# Designing a minibinder against a rotifer phosphoglycerate mutase

The target is phosphoglycerate mutase from Rotaria sp. Silwood1, possibly a single domain of it.

Target sequence: MQWRFYQLNLDIYIVRHGESRYNVNPLDDIINCPLTSYGIEQSIDLNKSSYPKHYSLIISSPLRRCLDTIKSSKITSDLFEINDLFREIYTGRKSDLLYDNEHIFIENEQLINERIKRINDLFI

The site spans the target's strands at Leu10–Val15 and Leu57–Ser60, neighbouring loops, and helices bearing Gln42, Ile70 and Ile116.

Starting binder, 78 residues: MKKRWLIIAMPPDDPNLSPEDKELAKKFLNSLIDVASNFPGAKEVSADDNGPEIDPDGRVIGLPDTNEMFVIKISRRR

The predicted pose of the binder on its target:
């Protein structure tokens, strides 16, 4: 029997990063804000959930809170990609910058539409 | 052959987010769901209890008001 009689199924999991320092206190708006200790605990708990512990592909925002979520979770993958298209919408907060004086534009509907189109090209 | 992808998404749970930025965040999250749903097959969208409110059509209609981690699962079937 050819596998083409069994349609290939794709499950996609969109995961919010663990709690960050900025999430707890908006005055703690530091560049590339890290996870809190609770955020690390949430990340570890992801491995204790009913969700898969191995994926064919993981795509992560380059922001530290996202990278540290997946790192702390010990979840594995065949392929791992860091991709700027999945960064949090930039609204001017230092916590959403990778480094001091990073030059990015505050996002509006037009810029978001362009980002979505580029993300769509990844899946098509 | 089941394939599974994980995407670490950007959640809009900043309590100081303006109403306009909250709408952009919902638009972005729904667009990620829409892009992921473009693969062939019927889609099923669910979020865990900490996650955004999902309507029966698989649309994000409410953002979470907590710092809790959540998962949105999108299943693409024939």
């Amino acid at each position: 029997m050819q596998w083409r009689f069994y349609q290939l199924n794709l499950d996609i999991y969109i995961v919010r990063h663990g709690e960050s320092r900025y999430n707890v206190n908006p005055l703690d708006d530091i560049i590339n804000c890290p996870l809190t200790s609770y955020g690390i605990e949430q990340s570890i708990d992801l491995n204790k959930s009913s969700y898969p512990k191995h994926y064919s592909l993981i795509i992560s925002s380059p922001l530290r809170r996202c990278l540290d979520t997946i790192k702390s979770s010990k979840i594995t993958s065949d392929l791992f990609e860091i991709n700027d298209l999945f960064r949090e919408i930039y609204t001017g907060r230092k916590s959403d910058l990778l480094y001091d004086n990073e030059h990015i534009f505050i996002e509006n509907e037009q810029l978001i539409n362009e980002r979505i189109k580029r993300i769509n090209d990844l899946f098509i | 052959m089941k394939k599974r992808w994980l995407i670490i998404a950007m959640p809009p749970d900043d309590p100081n987010l303006s109403p306009e930025d909250k709408e952009l965040a919902k638009k972005f999250l729904n667009s990620l769901i829409d892009v992921a749903s473009n693969f062939p097959g019927a889609k099923e969208v669910s979020a865990d209890d900490n996650g955004p409110e999902i309507d029966p059509d698989g649309r994000v209609i409410g953002l979470p008001d907590t710092n809790e981690m959540f998962v949105i699962k999108i299943s693409r079937r024939r």

All structures and outcomes here are computed predictions, and real binding may differ. Every substitution is in the binder.

## Trial 1: proline 11 to serine, methionine 69 to leucine

Q: How does this pair compare with the starting design?

A: Predicted affinity increases, and this becomes the working design. Loop residue Pro11 rested against target Arg16, whereas serine hydrogen-bonds to target His17 and Glu88. Leu69, also in a loop, keeps most of methionine's contacts and adds a backbone hydrogen bond to target Gln42. Either substitution could be responsible.

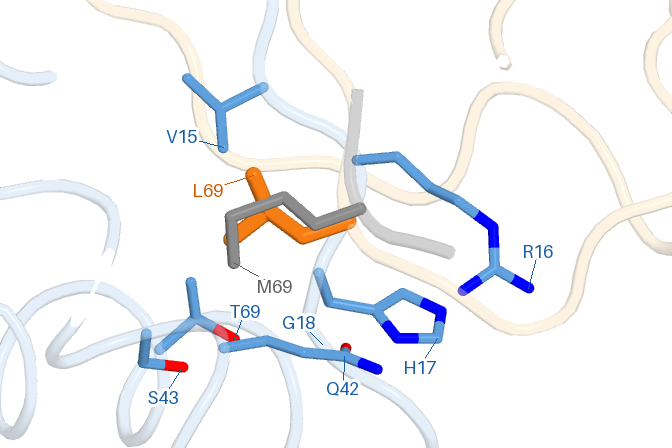
Methionine 69 to leucine near target Val15, Gln42 and Ser43, with the old side chain gray, the new orange and target residues blue. Throughout, dashed lines are the polar contacts of just the one model drawn; some don't hold up in repeat predictions, and the text doesn't count them.

## Trial 2: aspartate 14 to tryptophan, leucine 24 to phenylalanine, leucine 29 to glutamine

Q: What do these loop and helix substitutions do?

A: The predicted effect is negative, so they are dropped. Trp14 forfeits aspartate's salt bridge with target Arg93. Phe24 trades target Asn108 and Glu109 for Ile89 and Ile112, while Gln29 makes no lasting contact. Binder Lys27 also loses its hydrogen bond to target Asn113, so lost polar pairings may contribute.

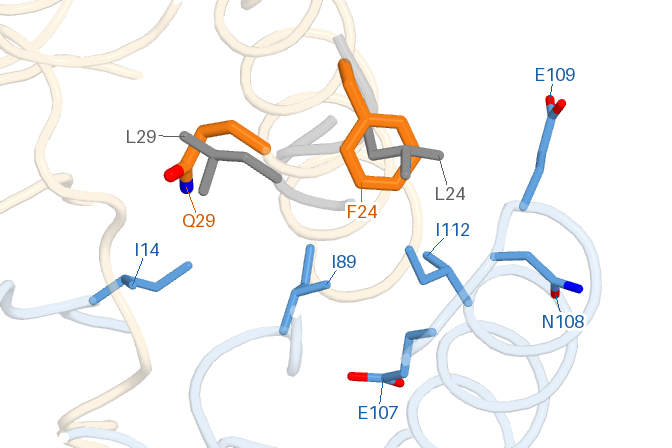
Leucine 24 to phenylalanine and leucine 29 to glutamine, with target Ile14, Ile89 and Ile112.

## Trial 3: arginine 4 to phenylalanine, aspartate 13 to glutamine

Q: How does the binder fare without these charges?

A: Predicted affinity holds steady, and the working design stays. On the binder's first strand, Phe4 leaves target Leu10 for Tyr13, Pro52 and Tyr55. Gln13 leans more on target Arg16. Binder Phe28, however, loses target Ile112 and Ile116, perhaps offsetting these additions.

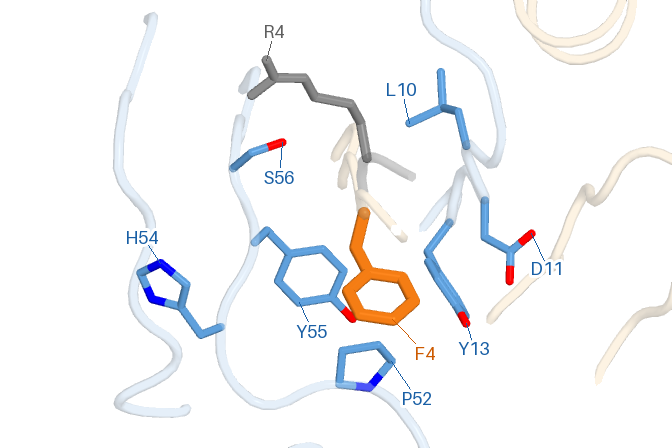
Arginine 4 to phenylalanine, with target Tyr13, Pro52 and Tyr55.

## Trial 4: alanine 36 to leucine, leucine 69 to isoleucine

Q: What follows from these aliphatic substitutions?

A: They bring a predicted gain and enter the working design. Helix residue Ala36 touched target Phe123; leucine also reaches Ile12 and Ile14, plausibly filling hydrophobic space. Ile69 exchanges target Val15 and Leu46 for Gly18. Neither substitution is tested alone.

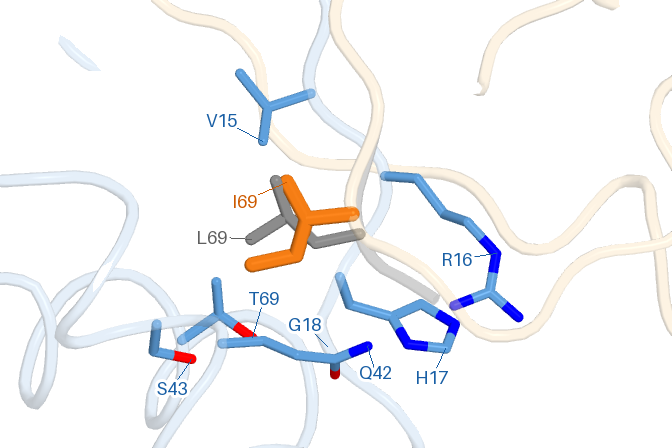
Leucine 69 to isoleucine, with target Val15, Gly18 and Gln42.

## Trial 5: tryptophan 5 to tyrosine, leucine 6 to phenylalanine, asparagine 38 to aspartate

Q: How does this set perform?

A: It is predicted to be tolerated, without replacing the working design. Tyr5 loses target Phe123, Phe6 swaps target Ile70 for Leu46 and Ile75, and Asp38 leaves target Tyr6. Both strand residues keep their backbone hydrogen bonds, which may explain the tolerance.

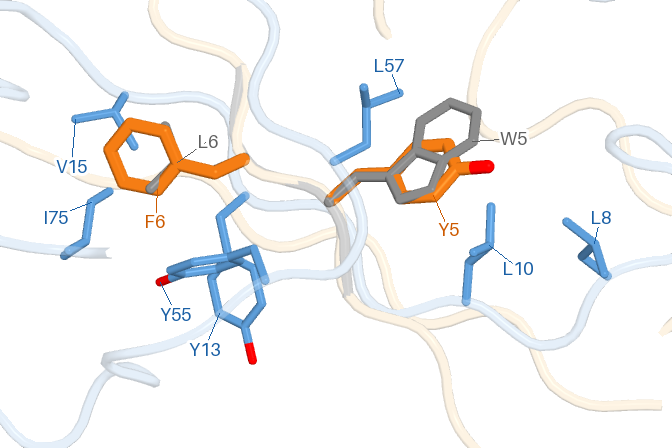
Tryptophan 5 to tyrosine and leucine 6 to phenylalanine, with target Leu10, Tyr55 and Ile75.

## Trial 6: arginine 4 to lysine, phenylalanine 39 to valine, isoleucine 69 to asparagine

Q: What happens to the interface?

A: Predicted affinity decreases, and the set is discarded. Lys4 reproduces arginine's contacts, but Val39 loses the ring's hold on the target's Gln7–Asn9 loop. Polar Asn69 keeps target Gln42 and exchanges Gly18 for Arg16. Reduced hydrophobic packing is a possible cause.

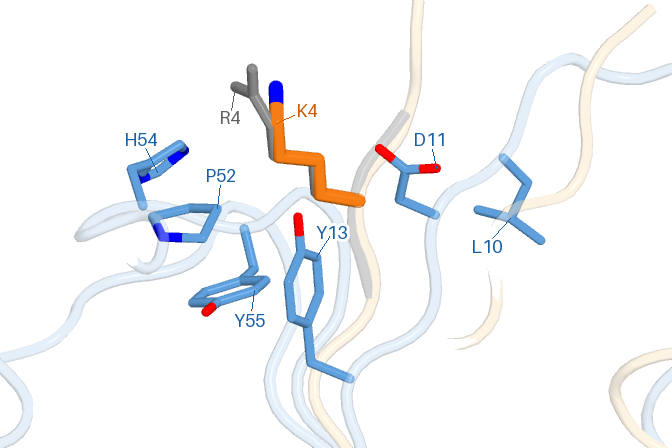
Arginine 4 to lysine, with target Pro52 and Tyr55.

## Trial 7: arginine 4 to glutamate, alanine 9 to methionine, isoleucine 69 to methionine

Q: Do a charge reversal and methionines matter?

A: The predicted effect is neutral, and none is retained. Glu4 sits near like-charged target Asp11 but keeps its backbone pairing with Ser56. Met9 leaves target Phe86 for backbone bonds to Val15 and His17, and Met69 reaches target Leu46. These changes may balance out.

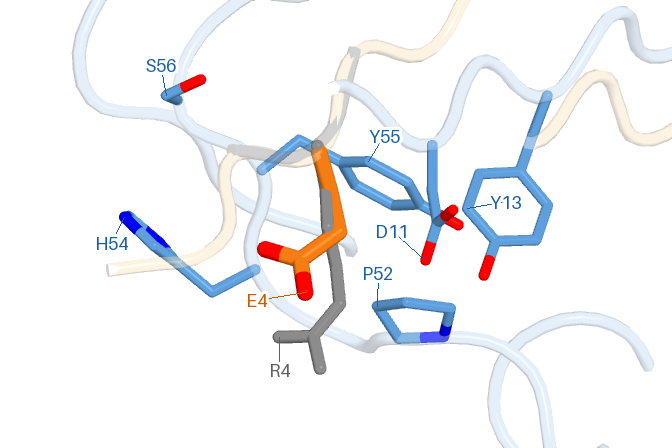
Arginine 4 to glutamate, with target Asp11, Tyr55 and Ser56.

## Trial 8: leucine 6 to valine, isoleucine 8 to valine

Q: What does shortening these strand side chains do?

A: Predicted affinity is about the same, so the working design stands. Val6 loses target Val15 and Ile70, and Val8 loses target Val15, Ser60 and Thr69. Valine favors strands and the backbone pairing survives, probably cushioning the reduced packing.

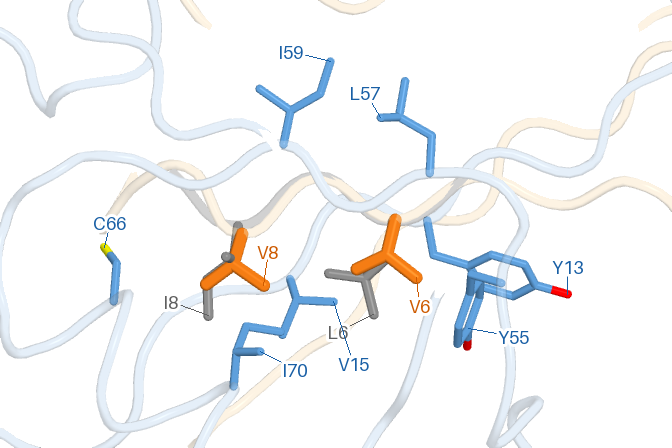
Leucine 6 to valine and isoleucine 8 to valine, with target Val15, Tyr55 and Ile70.

## Trial 9: aspartate 21 to leucine, isoleucine 69 to methionine

Q: How does this pair fare?

A: It is predicted to be tolerated but is not adopted. Leu21 meets target Thr91 as aspartate did. Met69 adds target Val15, Ser43 and Leu46, while binder Asn67 loses target Glu19. Extra reach at position 69 apparently offers little.

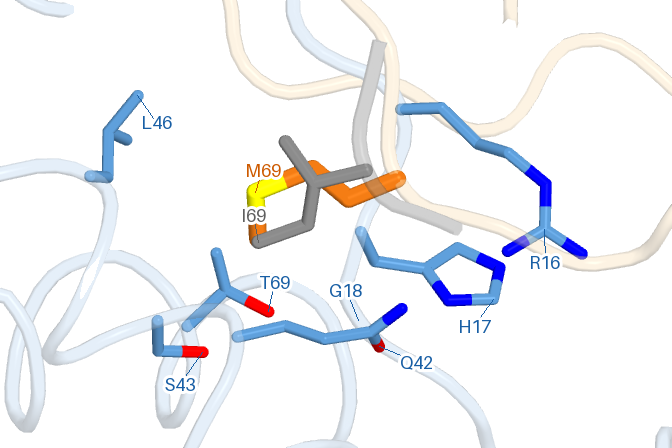
Isoleucine 69 to methionine, with target Gln42, Ser43 and Leu46.

## Trial 10: alanine 9 to glycine, asparagine 38 to aspartate, isoleucine 69 to leucine

Q: What comes of these loop substitutions?

A: No gain or loss is predicted, and the working design remains. Gly9 only grazes target Phe86, which alanine lay against, and Asp38 leaves target Tyr6. Leu69 regains target Val15 and Leu46. This neutral return to leucine hints that Leu36 mattered more in trial 4.

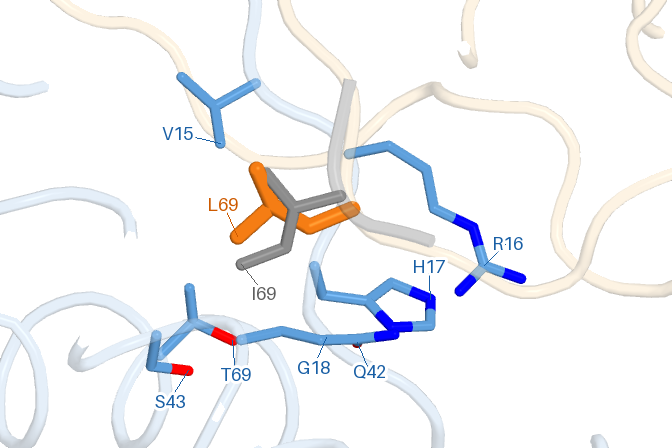
Isoleucine 69 to leucine, with target Val15, Gly18 and Gln42.

## Trial 11: alanine 9 to arginine, leucine 17 to alanine, leucine 36 to isoleucine

Q: How does the design respond?

A: The set is predicted to be damaging and is dropped. Arg9 hydrogen-bonds to target Thr69 but puts a charge among Val15, Cys66 and Ile70, which may be costly. Ile36 loses target Ile14. Position 17 is peripheral with either side chain.

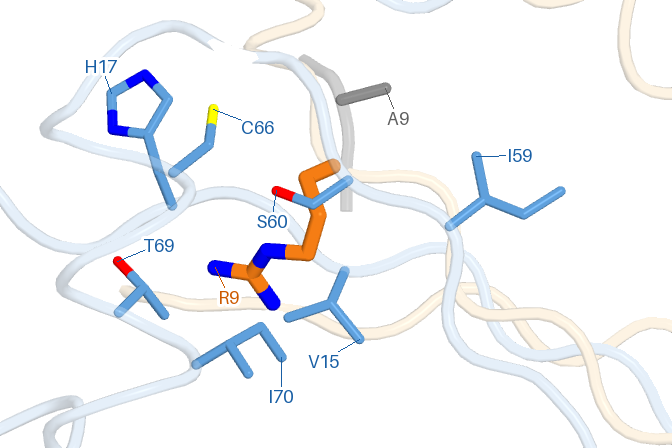
Alanine 9 to arginine, with target Val15, Cys66, Thr69 and Ile70.

## Trial 12: leucine 6 to phenylalanine, alanine 9 to glycine, methionine 10 to glutamine

Q: What does this combination do?

A: Predicted affinity increases, giving a new working design. Phe6 trades target Ile70 for Leu46 and Ile75, and Gly9 bonds backbone to backbone with target Glu88. Where methionine only brushed the target, Gln10 hydrogen-bonds to the backbone of its Phe86 and Arg87. Phe6 and Gly9 each appeared in neutral trials, suggesting that Gln10 or the combination matters.

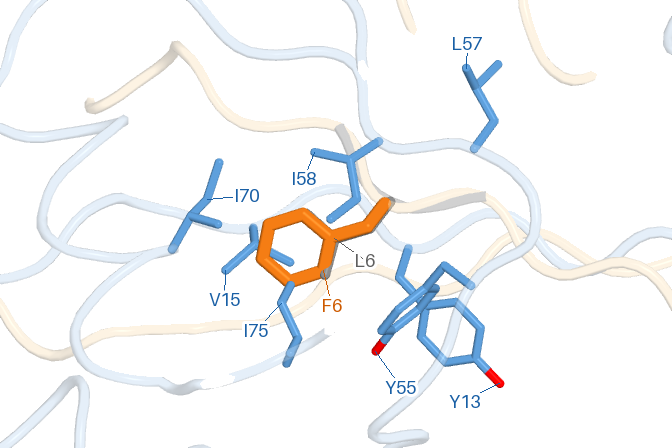
Leucine 6 to phenylalanine, with target Val15, Tyr55, Ile58 and Ile75.

## Trial 13: aspartate 48 to glutamate, isoleucine 69 to valine

Q: What if one side chain lengthens and another shortens?

A: The predicted effect is neutral, and neither is kept. Glu48 hydrogen-bonds to target Tyr51, which aspartate scarcely reached. Val69 retains target Gln42 but loses Gly18 and Ser43, possibly cancelling any benefit.

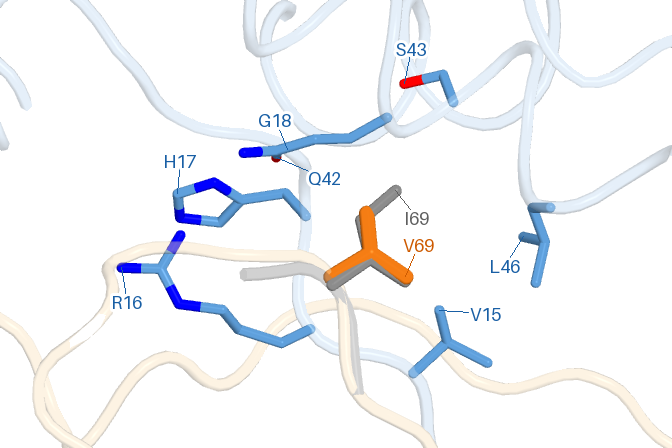
Isoleucine 69 to valine, with target Gly18, Gln42 and Ser43.

## Trial 14: isoleucine 8 to tyrosine, serine 31 to asparagine

Q: How do these larger residues fare?

A: A loss is predicted, so both are discarded. Tyr8 still touches target Cys66 and Ile70 but loses the backbone bonds to Ile59 and Ser61. Since valine preserved those, the ring may be too bulky. Asn31 contacts target Ile116 as serine did.

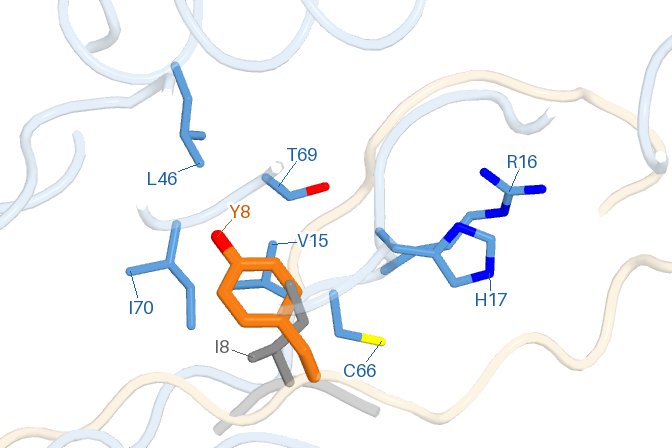
Isoleucine 8 to tyrosine, with target Cys66, Thr69 and Ile70.

## Trial 15: phenylalanine 6 to leucine, phenylalanine 28 to tyrosine, leucine 29 to phenylalanine

Q: What does redistributing aromatic rings do?

A: Predicted affinity decreases, and the working design stays. Leu6 swaps target Leu46 for Ile70, and Phe29 settles against target Ile14. Tyr28 keeps phenylalanine's contacts and hydrogen-bonds to the backbone of target Leu85. Binder Gly9 loses its bond to target Glu88, but the contacts do not clearly explain the decrease.

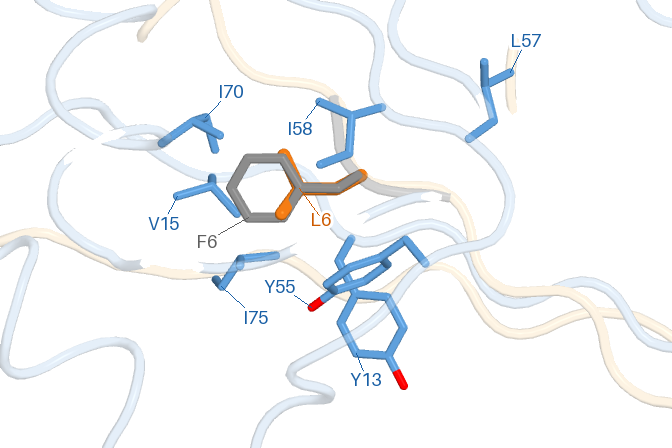
Phenylalanine 6 to leucine, with target Tyr55, Ile70 and Ile75.

## Trial 16: arginine 4 to histidine, isoleucine 7 to lysine, serine 11 to alanine

Q: What results from these strand and loop substitutions?

A: The predicted loss is large, and the set is dropped. The binder shifts: Lys7 abandons isoleucine's hydrophobic partners, target Ile12 and Phe86, and its backbone bonds to Tyr13 and Val15. His4 loses its pairing with target Ser56, and Ala11 cannot make serine's hydrogen bonds. Avoiding a buried charge at position 7 may drive the shift, though this is not isolated.

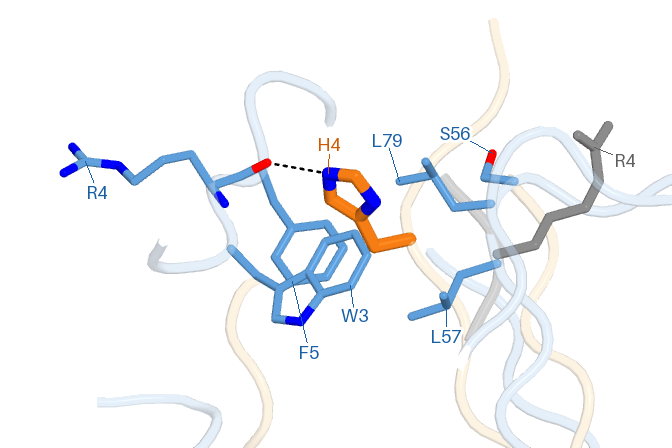
Arginine 4 to histidine, with the old binder laid onto the new pose beside target Phe5, Ser56 and Leu57.

## The final design

The best design comes from trial 12 and carries Phe6, Gly9, Gln10, Ser11, Leu36 and Ile69. Its predicted gain over the start is large, and its interface is modelled with confidence.

Final sequence: MKKRWFIIGQSPDDPNLSPEDKELAKKFLNSLIDVLSNFPGAKEVSADDNGPEIDPDGRVIGLPDTNEIFVIKISRRR

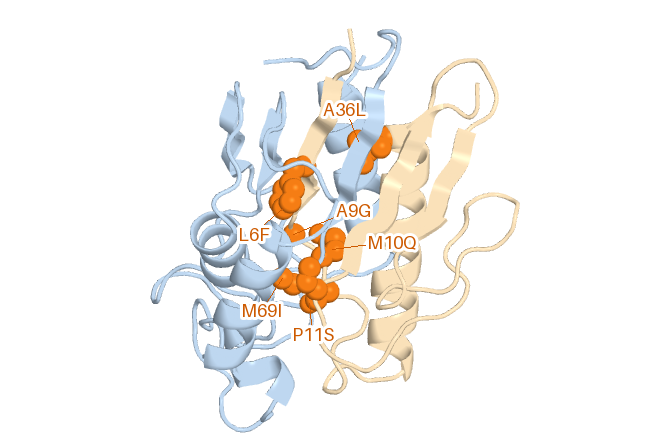
The final complex, with the target pale blue, the binder pale orange and side chains that differ from the start as orange spheres.

## What this target wants

The predictions favor a binder strand at positions 3–8 pairing with the target's backbone, supported by another at 70–74. They favor an aromatic residue at 5, a hydrophobic one at 6, isoleucine at 7 and a compact aliphatic one at 8. Position 4 accepts varied chemistry.

In the following loop, they favor Gly9 with hydrogen-bonding Gln10 and Ser11. On the helix, they favor Phe28 against target Ile89, Ile112 and Ile116, and Leu36 against target Ile12, Ile14 and Phe123. Position 69 accepts several hydrophobic side chains beside target Gln42.

Although substitutions were always tested in groups, the predictions argue against lysine at 7, a bulky ring at 8, arginine at 9, and giving up the polar contacts of binder Ser11, Asp14 and Lys27.